The target is a bacterial IS630 family transposase, a type of enzyme that moves a mobile DNA element from one place to another. The sequence used here may cover just one domain.

Target sequence: MLRANGLKPHLVRTYKVSRDPEFAAKVTDVVGLYLNPPQNAIVLSVDEKTQIHALERTHRPLPLREGRARRHTHDYKPHGVVDLYAALNVANGEVTHRCTDSHAAKGFLRFMKHVARRHPRQELHIVLDHSSTHGTAEVKEWLAKIPRVHFHYTPTSASWLNQVESFFGILGKQSLGVAHSPSKVALREHIDAYIGHWNERLDSLHLDETGRFDHPLVEANA

The starting design is a 64-residue minibinder, two helices joined by a serine-rich loop: MIEEEEEKLEKEIFEVMMKMMKLGDKSSSSSSSSSSSPFEYIRLFRRFKRLAKKYVKLLKKKEQ

The predicted pose of the binder on its target:
């Protein structure tokens, strides 16, 4: 039942519903990481996008109706699903990722180990939601063995803090919605290529948002 | 007062987040490899950080 007061129910819930006693503390923690990362540390927004379908487009002409060409309906042949794990570096926008088979056991832990190996001498601050796959016994045991990796959980109903979800939205619209993937391997290659181009575009950009990409002469003319 | 400023900031943050999530919706480009999306993400994230800083300050005032 919608209210007649002119407010949309989901917007009201987004702004006002979370009365978590830890809400302000969790928001303050995550925003603090984004604004002022610790010295020699990397802040990563991490999440997964599950059940990405490998879909093969089949080009069968349909009979025209009323002089209008019909866009292909039912023109997809499914070839399975892939899960995507991504870590967005909030300072520079670069994405580290890994595609895994759907239902692969310990996919999150394997991804986190991959991320940690990529940054072997740095403190890692991981912003993520508090899902059951992120807090398994195996993950907790791993974290105890690698104290340079720190988890920072977003509060319930504050997905806007988890920046990697914005990347998943972009990926979904620009890549996955137009993909032709006759196999899971083809889908993984398509995702790999998209993320590679994303990172290459960032490497060609002299980012002044963080001190890590500071190029003094260009910034002096801002 | 503080509640009005908080509501204004919440709306501005929400609007920036919606823009960030909709970067892939631009219909003027038919290519999925739109070359401006990472740059636009960085620009919007900069604005997000400025708004989030103000929002955290308000949250701290409310807890006092």
């Amino acid at each position: 039942m919608l209210r007649a007061n002119g407010l949309k129910p989901h917007l009201v819930r987004t702004y006002k519903v979370s009365r978590d006693p830890e809400f302000a503390a969790k928001v303050t923690d995550v925003v603090g990481l984004y604004l002022n990362p610790p010295q020699n540390a990397i802040v990563l927004s991490v999440d997964e996008k599950t059940q990405i379908h490998a879909l093969e487009r089949t080009h069968r002409p349909l009979p025209l109706r009323e002089g209008r060409a019909r866009r292909h309906t039912h023109d997809y042949k499914p070839h399975g699903v892939v899960d995507l794990y991504a870590a967005l570096n909030v300072a520079n926008g670069e994405v580290t990722h890994r595609c895994t088979d759907s239902h692969a056991a310990k996919g999150f832990l394997r991804f986190m180990k991959h991320v940690a190996r990529r940054h072997p001498r740095q403190e890692l601050h991981i912003v993520l939601d508090h899902s059951s796959t992120h807090g398994t016994a195996e993950v907790k045991e791993w974290l105890a063995k690698i104290p340079r990796v720190h988890f920072h959980y977003t509060p319930t109903s504050a997905s806007w803090l988890n920046q990697v979800e914005s990347f998943f939205g972009i990926l979904g619209k620009q890549s996955l919605g137009v993909a032709h993937s006759p196999s899971k391997v083809a889908l993984r290659e398509h995702i790999d290529a998209y993320i590679g181009h994303w990172n290459e575009r960032l490497d060609s950009l002299h980012l002044d948002e963080t001190g890590r990409f500071d190029h003094p002469l260009v910034e002096a003319n801002a | 007062m503080i509640e009005e400023e908080e509501e204004k900031l919440e709306k501005e943050i929400f609007e920036v987040m919606m823009k960030m999530m909709k970067l892939g919706d631009k219909s003027s480009s038919s290519s999925s490899s739109s070359s401006s999306s990472p740059f636009e993400y960085i620009r919007l994230f900069r604005r997000f950080k400025r708004l989030a800083k103000k929002y955290v300050k308000l949250l701290k005032k409310k807890e006092q």

The site is largely helical. It takes in the target's helix from Phe23 to Leu35, the stretch from Trp160 to Gln174 and the region from Tyr194 to Leu205, with strand and loop residues around Val90 and Thr14.

Nothing here is measured: the structures are predicted, and each effect reflects a computed assessment of the modelled interface. All mutations are in the binder, and each mutant is compared with the template, meaning the best design up to that point.

## Tyr55Ser

Tyr55Ser gives a poorer predicted binder, so the template stays. The binder's Tyr55, in the second helix, rests against the target's Val27 and Trp160. Serine is too short and polar to cover those hydrophobic side chains as a ring can, which may be why the mutant cannot be placed on the target with confidence.

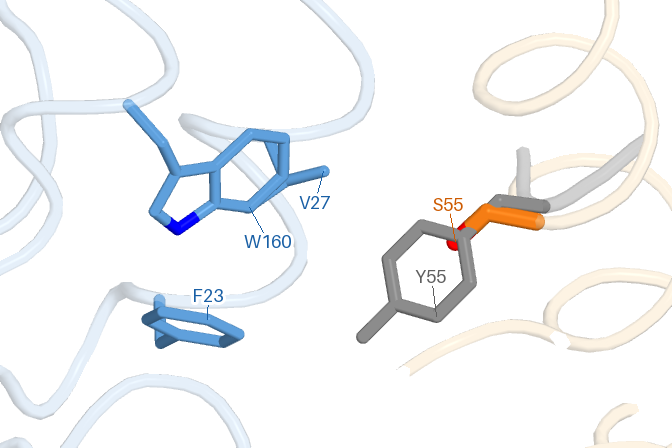
Tyr55Ser near the target's Phe23, Val27 and Trp160, with the old side chain in gray, the new one in orange and target residues in blue. Throughout, dashed lines are the polar contacts of just the one model drawn; only those that persist from model to model count as bonds in the text.

## Lys49Arg

The predicted effect of Lys49Arg is negative, and it is dropped. In the template, this second-helix lysine lies against the target's Leu35, while the mutant has no reliable binding mode. Both residues are positively charged, so shape is the likelier issue: arginine's broad guanidinium group may fit less well beside the leucine than lysine's slim chain.

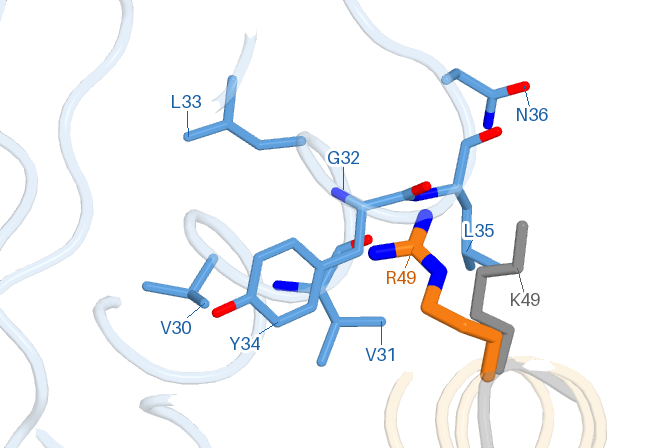
Lys49Arg, laid onto the template's pose, near the target's Val31, Tyr34 and Leu35.

## Ser34Ile

With Ser34Ile, the design is a better predicted binder and becomes the new template. The binder's Ser34, late in the loop, only grazes the target's Gln174. Isoleucine packs against that glutamine and also reaches the target's Tyr194. The gain plausibly comes from a branched hydrophobic side chain covering surface that serine leaves open.

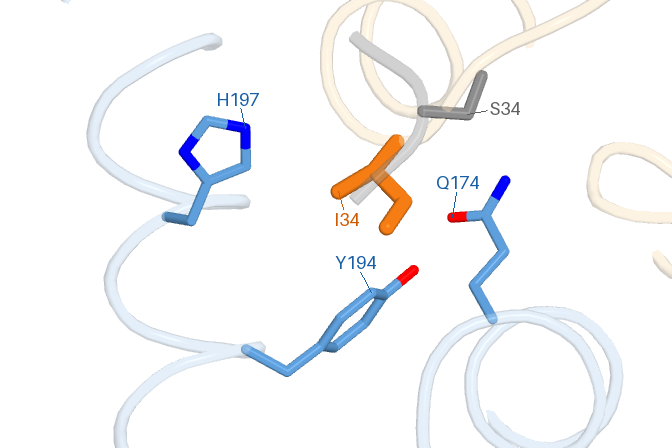
Ser34Ile with the target's Gln174, Tyr194 and His197.

## Phe48Leu

Phe48Leu has a strongly negative predicted effect and is not kept. From the second helix, the binder's Phe48 contacts the target's Tyr34, Trp160 and Gln163. With leucine, the model no longer settles on a convincing complex. Hydrophobicity alone seems insufficient here, and the neighbouring target rings probably favor a flat aromatic partner.

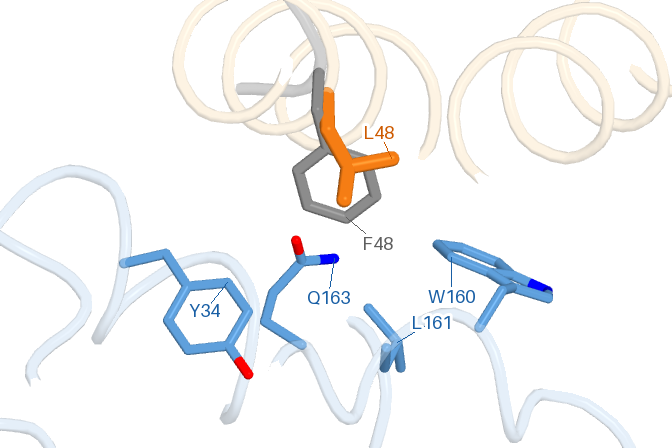
Phe48Leu, superimposed on the template's pose, among the target's Tyr34, Trp160, Leu161 and Gln163.

## Met20Ile, Pro38Tyr and Phe39Trp

Together, Met20Ile, Pro38Tyr and Phe39Trp make a far poorer predicted binder, and none is carried forward. The binder's Met20, in the first helix, only brushes the target's Gln163, Ser166 and Ile170. At the start of the second helix, Pro38 sits against the target's Trp198 and Leu202, and Phe39 against its Arg201 and Leu205.

The mutant's placement is uncertain. Enlarging two adjacent interface residues could crowd this patch, but the loss cannot be assigned to any one mutation.

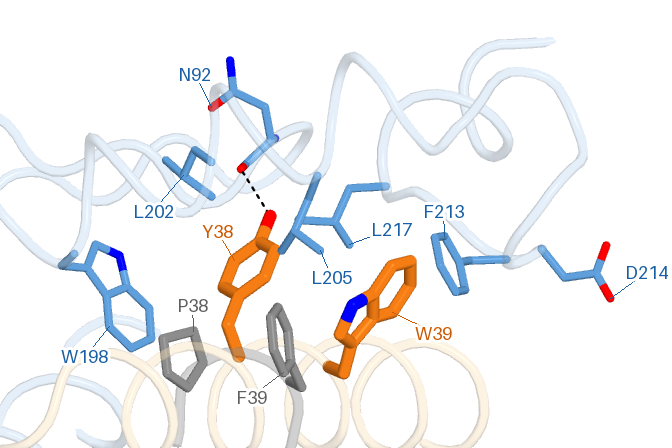
Pro38Tyr and Phe39Trp near the target's Asn92, Trp198, Leu202 and Leu205.

## Tyr55Asp

For Tyr55Asp the predicted effect is large and negative, leaving the template as it is. The binder's tyrosine here touches the target's Phe23, Val27 and Trp160, and no trustworthy arrangement emerges without it. Like serine, aspartate gives up the ring. It also brings a charge to a hydrophobic patch, where shedding water is costly, and that may add to the loss.

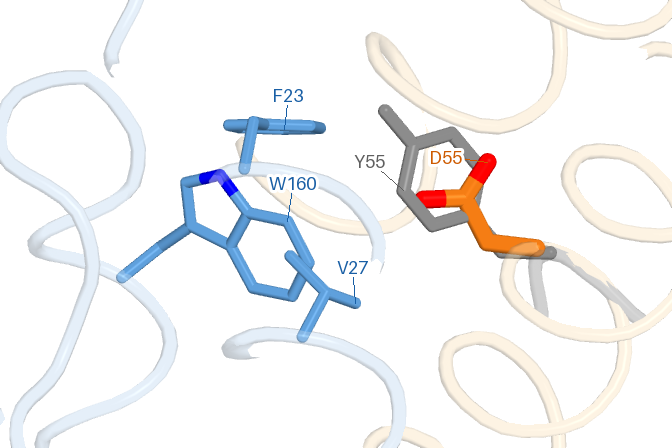
Tyr55Asp, overlaid on the template's pose, beside the target's Phe23, Val27 and Trp160.

## Ser29Pro

Ser29Pro yields a better predicted binder and joins the template. Neither serine nor proline at this loop position makes lasting contact with the target, so the contacts do not explain the gain. Proline restricts the backbone and might steady a floppy loop, though that is only a guess.

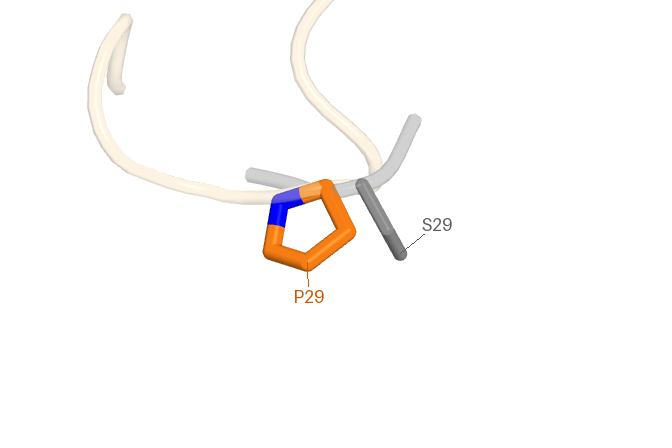
Ser29Pro, with no target residue close enough to be drawn.

## Met21Arg, Leu23Ala and Phe48Val

The combination of Met21Arg, Leu23Ala and Phe48Val is a much poorer predicted binder and is discarded. In the template, Met21 of the first helix meets the target's Ser166, Leu23 of the loop meets its Ile170, and Phe48 meets its Tyr34 and Trp160.

The mutant, which finds no dependable fit, puts a charge at one of these positions and shrinks the other two. Given the Phe48Leu result, losing the ring could be enough, so this says little about positions 21 and 23 individually.

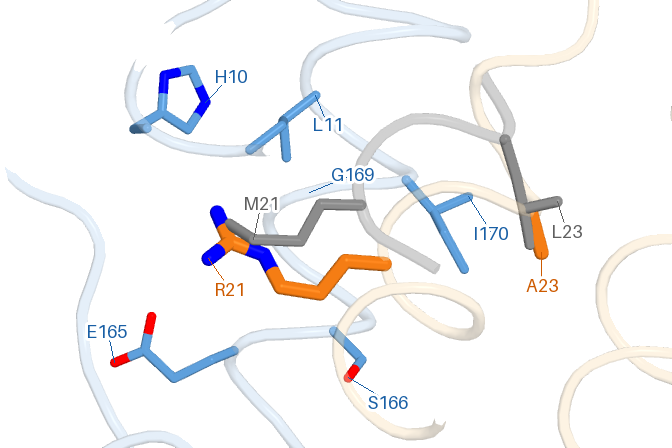
Met21Arg and Leu23Ala near the target's Glu165, Ser166, Gly169 and Ile170.

## Phe39Leu

The predicted effect of Phe39Leu is about neutral, and the template keeps phenylalanine. The binder's Phe39 lies against the target's Arg201, Leu202 and Leu205. Leucine lets go of Leu202 but holds on to Arg201 and Leu205. Apparently an aliphatic side chain serves as well as a ring here, unlike at position 48.

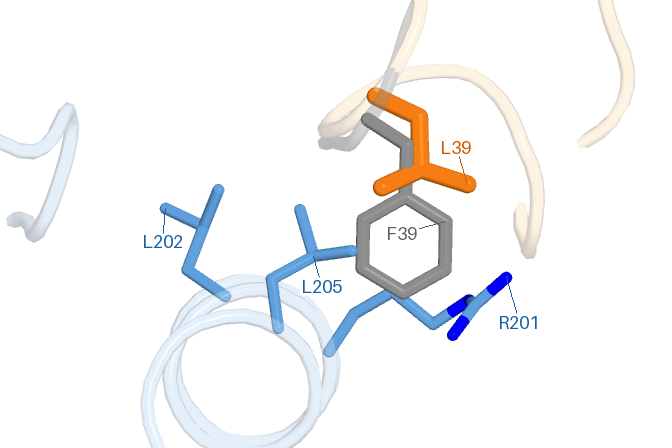
Phe39Leu beside the target's Arg201, Leu202 and Leu205.

## Tyr41Trp

Tyr41Trp has a positive predicted effect and is carried forward. The binder's Tyr41, in the second helix, packs against the target's Leu88 and Trp198 and hydrogen-bonds to its Gln163. Tryptophan keeps that packing, extends it to the target's Gly93, and hydrogen-bonds to the target's Ser166 instead. The larger ring probably fills the space better while still offering a polar group.

Other shifts may contribute. The binder's Met17 gains contact with the target's Glu165 and Ser166, and the binder's Ser35 forms a hydrogen bond to the target's His197. Meanwhile, the binder's Ser32 loses a backbone hydrogen bond with the target's Gln174.

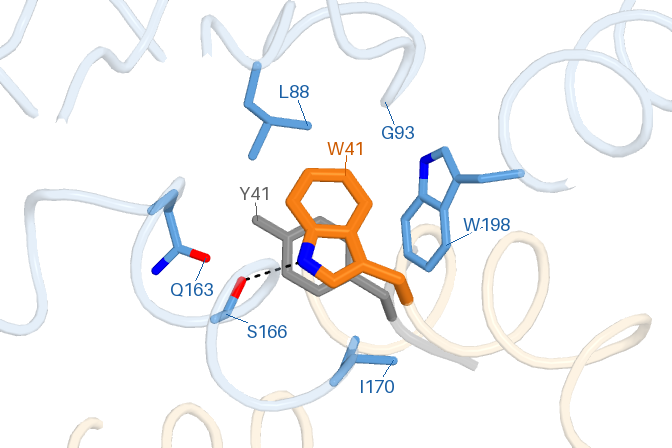
Tyr41Trp among the target's Leu88, Gly93, Gln163, Ser166 and Trp198.

## Asp25Glu

Asp25Glu is about as good a predicted binder as the template and is not adopted. The binder's Asp25, in the loop, forms a salt bridge with the target's Lys173. The longer glutamate keeps the negative charge but simply rests against the lysine, suggesting that the exact salt-bridge geometry is dispensable.

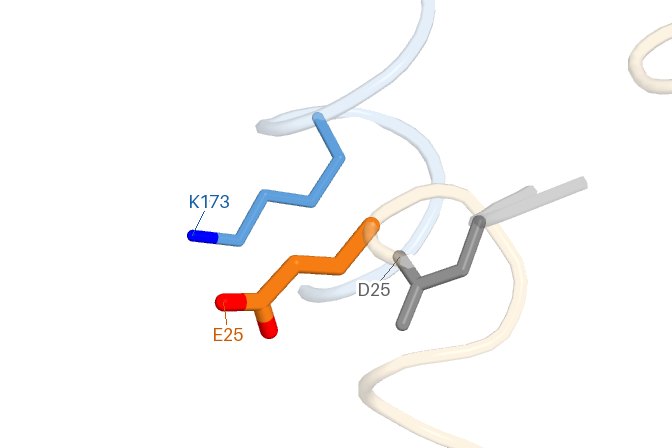
Asp25Glu next to the target's Lys173.

## Asp25Tyr

Asp25Tyr produces a far poorer predicted binder, so aspartate stays. In place of the template's pairing with the target's Lys173, there is no well-defined complex. Since glutamate is tolerated, the likely trouble is the loss of negative charge near the lysine, the bulk of the ring, or both.

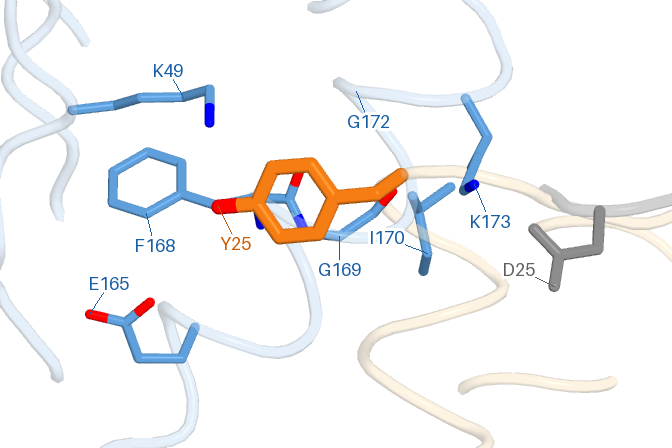
Asp25Tyr, placed on the template's pose, near the target's Gly169, Ile170, Gly172 and Lys173.

## Arg50Gln

Arg50Gln makes essentially no predicted difference and is left out. Neither side chain at this second-helix position engages the target consistently, which would explain why its charge matters so little.

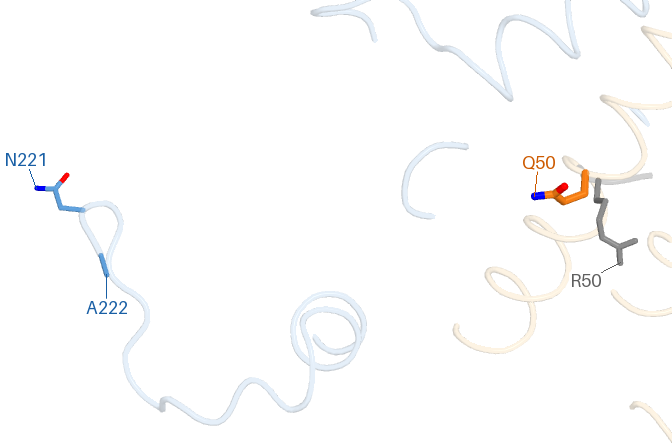
Arg50Gln with the target's Asn221 and Ala222.

## Arg47Asn

The predicted effect of Arg47Asn is negligible, and the template is unchanged. Position 47, also in the second helix, has no persistent target contact before or after. Elsewhere, the binder's Glu10 and Lys11 pick up contacts with the target's Tyr15, including a hydrogen bond from Glu10, while the binder's Phe48 loses touch with the target's Gln163. These shifts bring no net benefit.

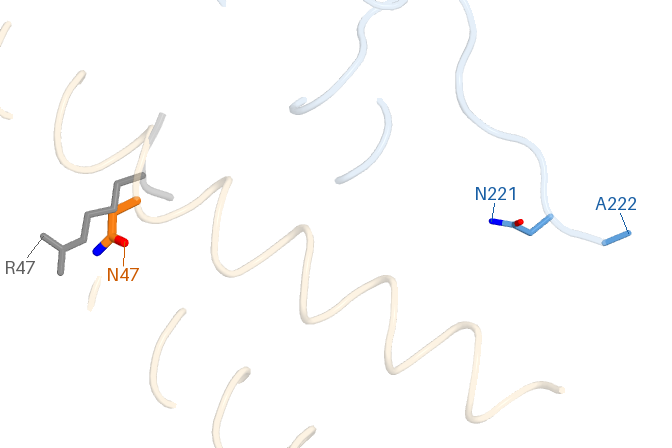
Arg47Asn with the target's Asn221 and Ala222.

## Glu7Lys, Lys11Arg and Ile13Met

Glu7Lys, Lys11Arg and Ile13Met together give a better predicted binder, and all three are kept. They lie in the first helix. Position 7 has no stable target contact either way. Arg11 packs against the target's Tyr15, which the template's lysine does not consistently reach, and Met13 takes over isoleucine's contact with the target's Trp160.

The binder's Glu10 also gains a hydrogen bond to the target's Tyr15 and packs against both that ring and Trp160. The binder's Phe48 loses the target's Gln163, and its Tyr55 loses the target's Trp160.

Closer packing of the first helix against these target rings may be the benefit, but no mutation can be credited alone. Similar Tyr15 contacts appear with Arg47Asn without any gain, so they are probably not the whole explanation.

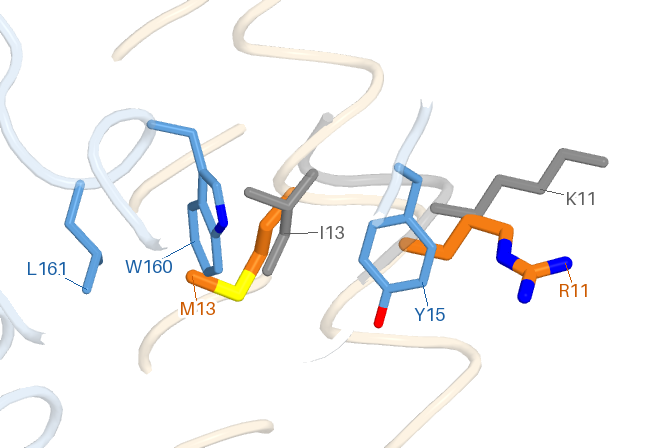
Ile13Met and Lys11Arg near the target's Tyr15, Trp160 and Leu161.

## The resulting design

This last template is the best design overall: MIEEEEKKLEREMFEVMMKMMKLGDKSSPSSSSISSSPFEWIRLFRRFKRLAKKYVKLLKKKEQ

It carries Glu7Lys, Lys11Arg, Ile13Met, Ser29Pro, Ser34Ile and Tyr41Trp. It is a far better predicted binder than the starting design, and its interface is modelled with confidence.

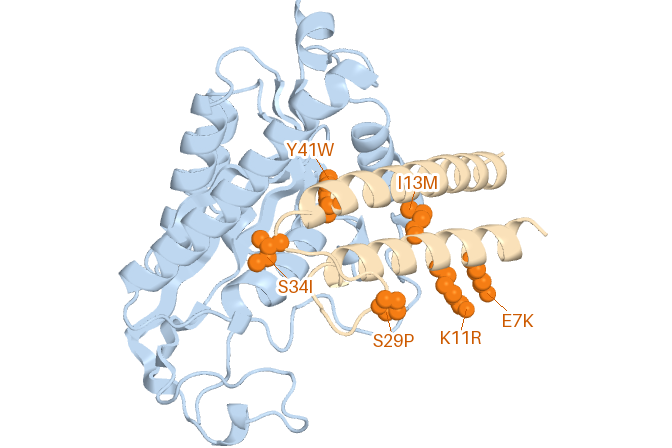
The final complex, with the target in pale blue, the binder in pale orange and side chains that differ from the start as orange spheres.

## What this target wants

The predictions favor a broad hydrophobic face on the binder's second helix, built around aromatic side chains. Binder position 48 prefers phenylalanine against the target's Tyr34 and Trp160, position 55 prefers tyrosine by the target's Val27, and position 41 does better with tryptophan reaching the target's Leu88, Gly93, Ser166 and Trp198. Position 39 accepts phenylalanine or leucine, while 49 favors lysine over arginine beside the target's Leu35.

In the binder's loop, they favor isoleucine at 34 near the target's Gln174, an acidic residue at 25 facing its Lys173, and proline at 29 for reasons that remain unclear. In the first helix, Lys7, Arg11 and Met13 are supported only as a set. The binder's Phe14, Met17 and Phe45 also make extensive modelled contacts but are untested, while positions 47 and 50 tolerate the polar replacements tried.

The predictions argue against smaller aliphatic residues at binder position 48, small polar or acidic ones at 55, and tyrosine at 25. Enlarging 38 and 39 together is also suspect, though it is only tested alongside a third mutation.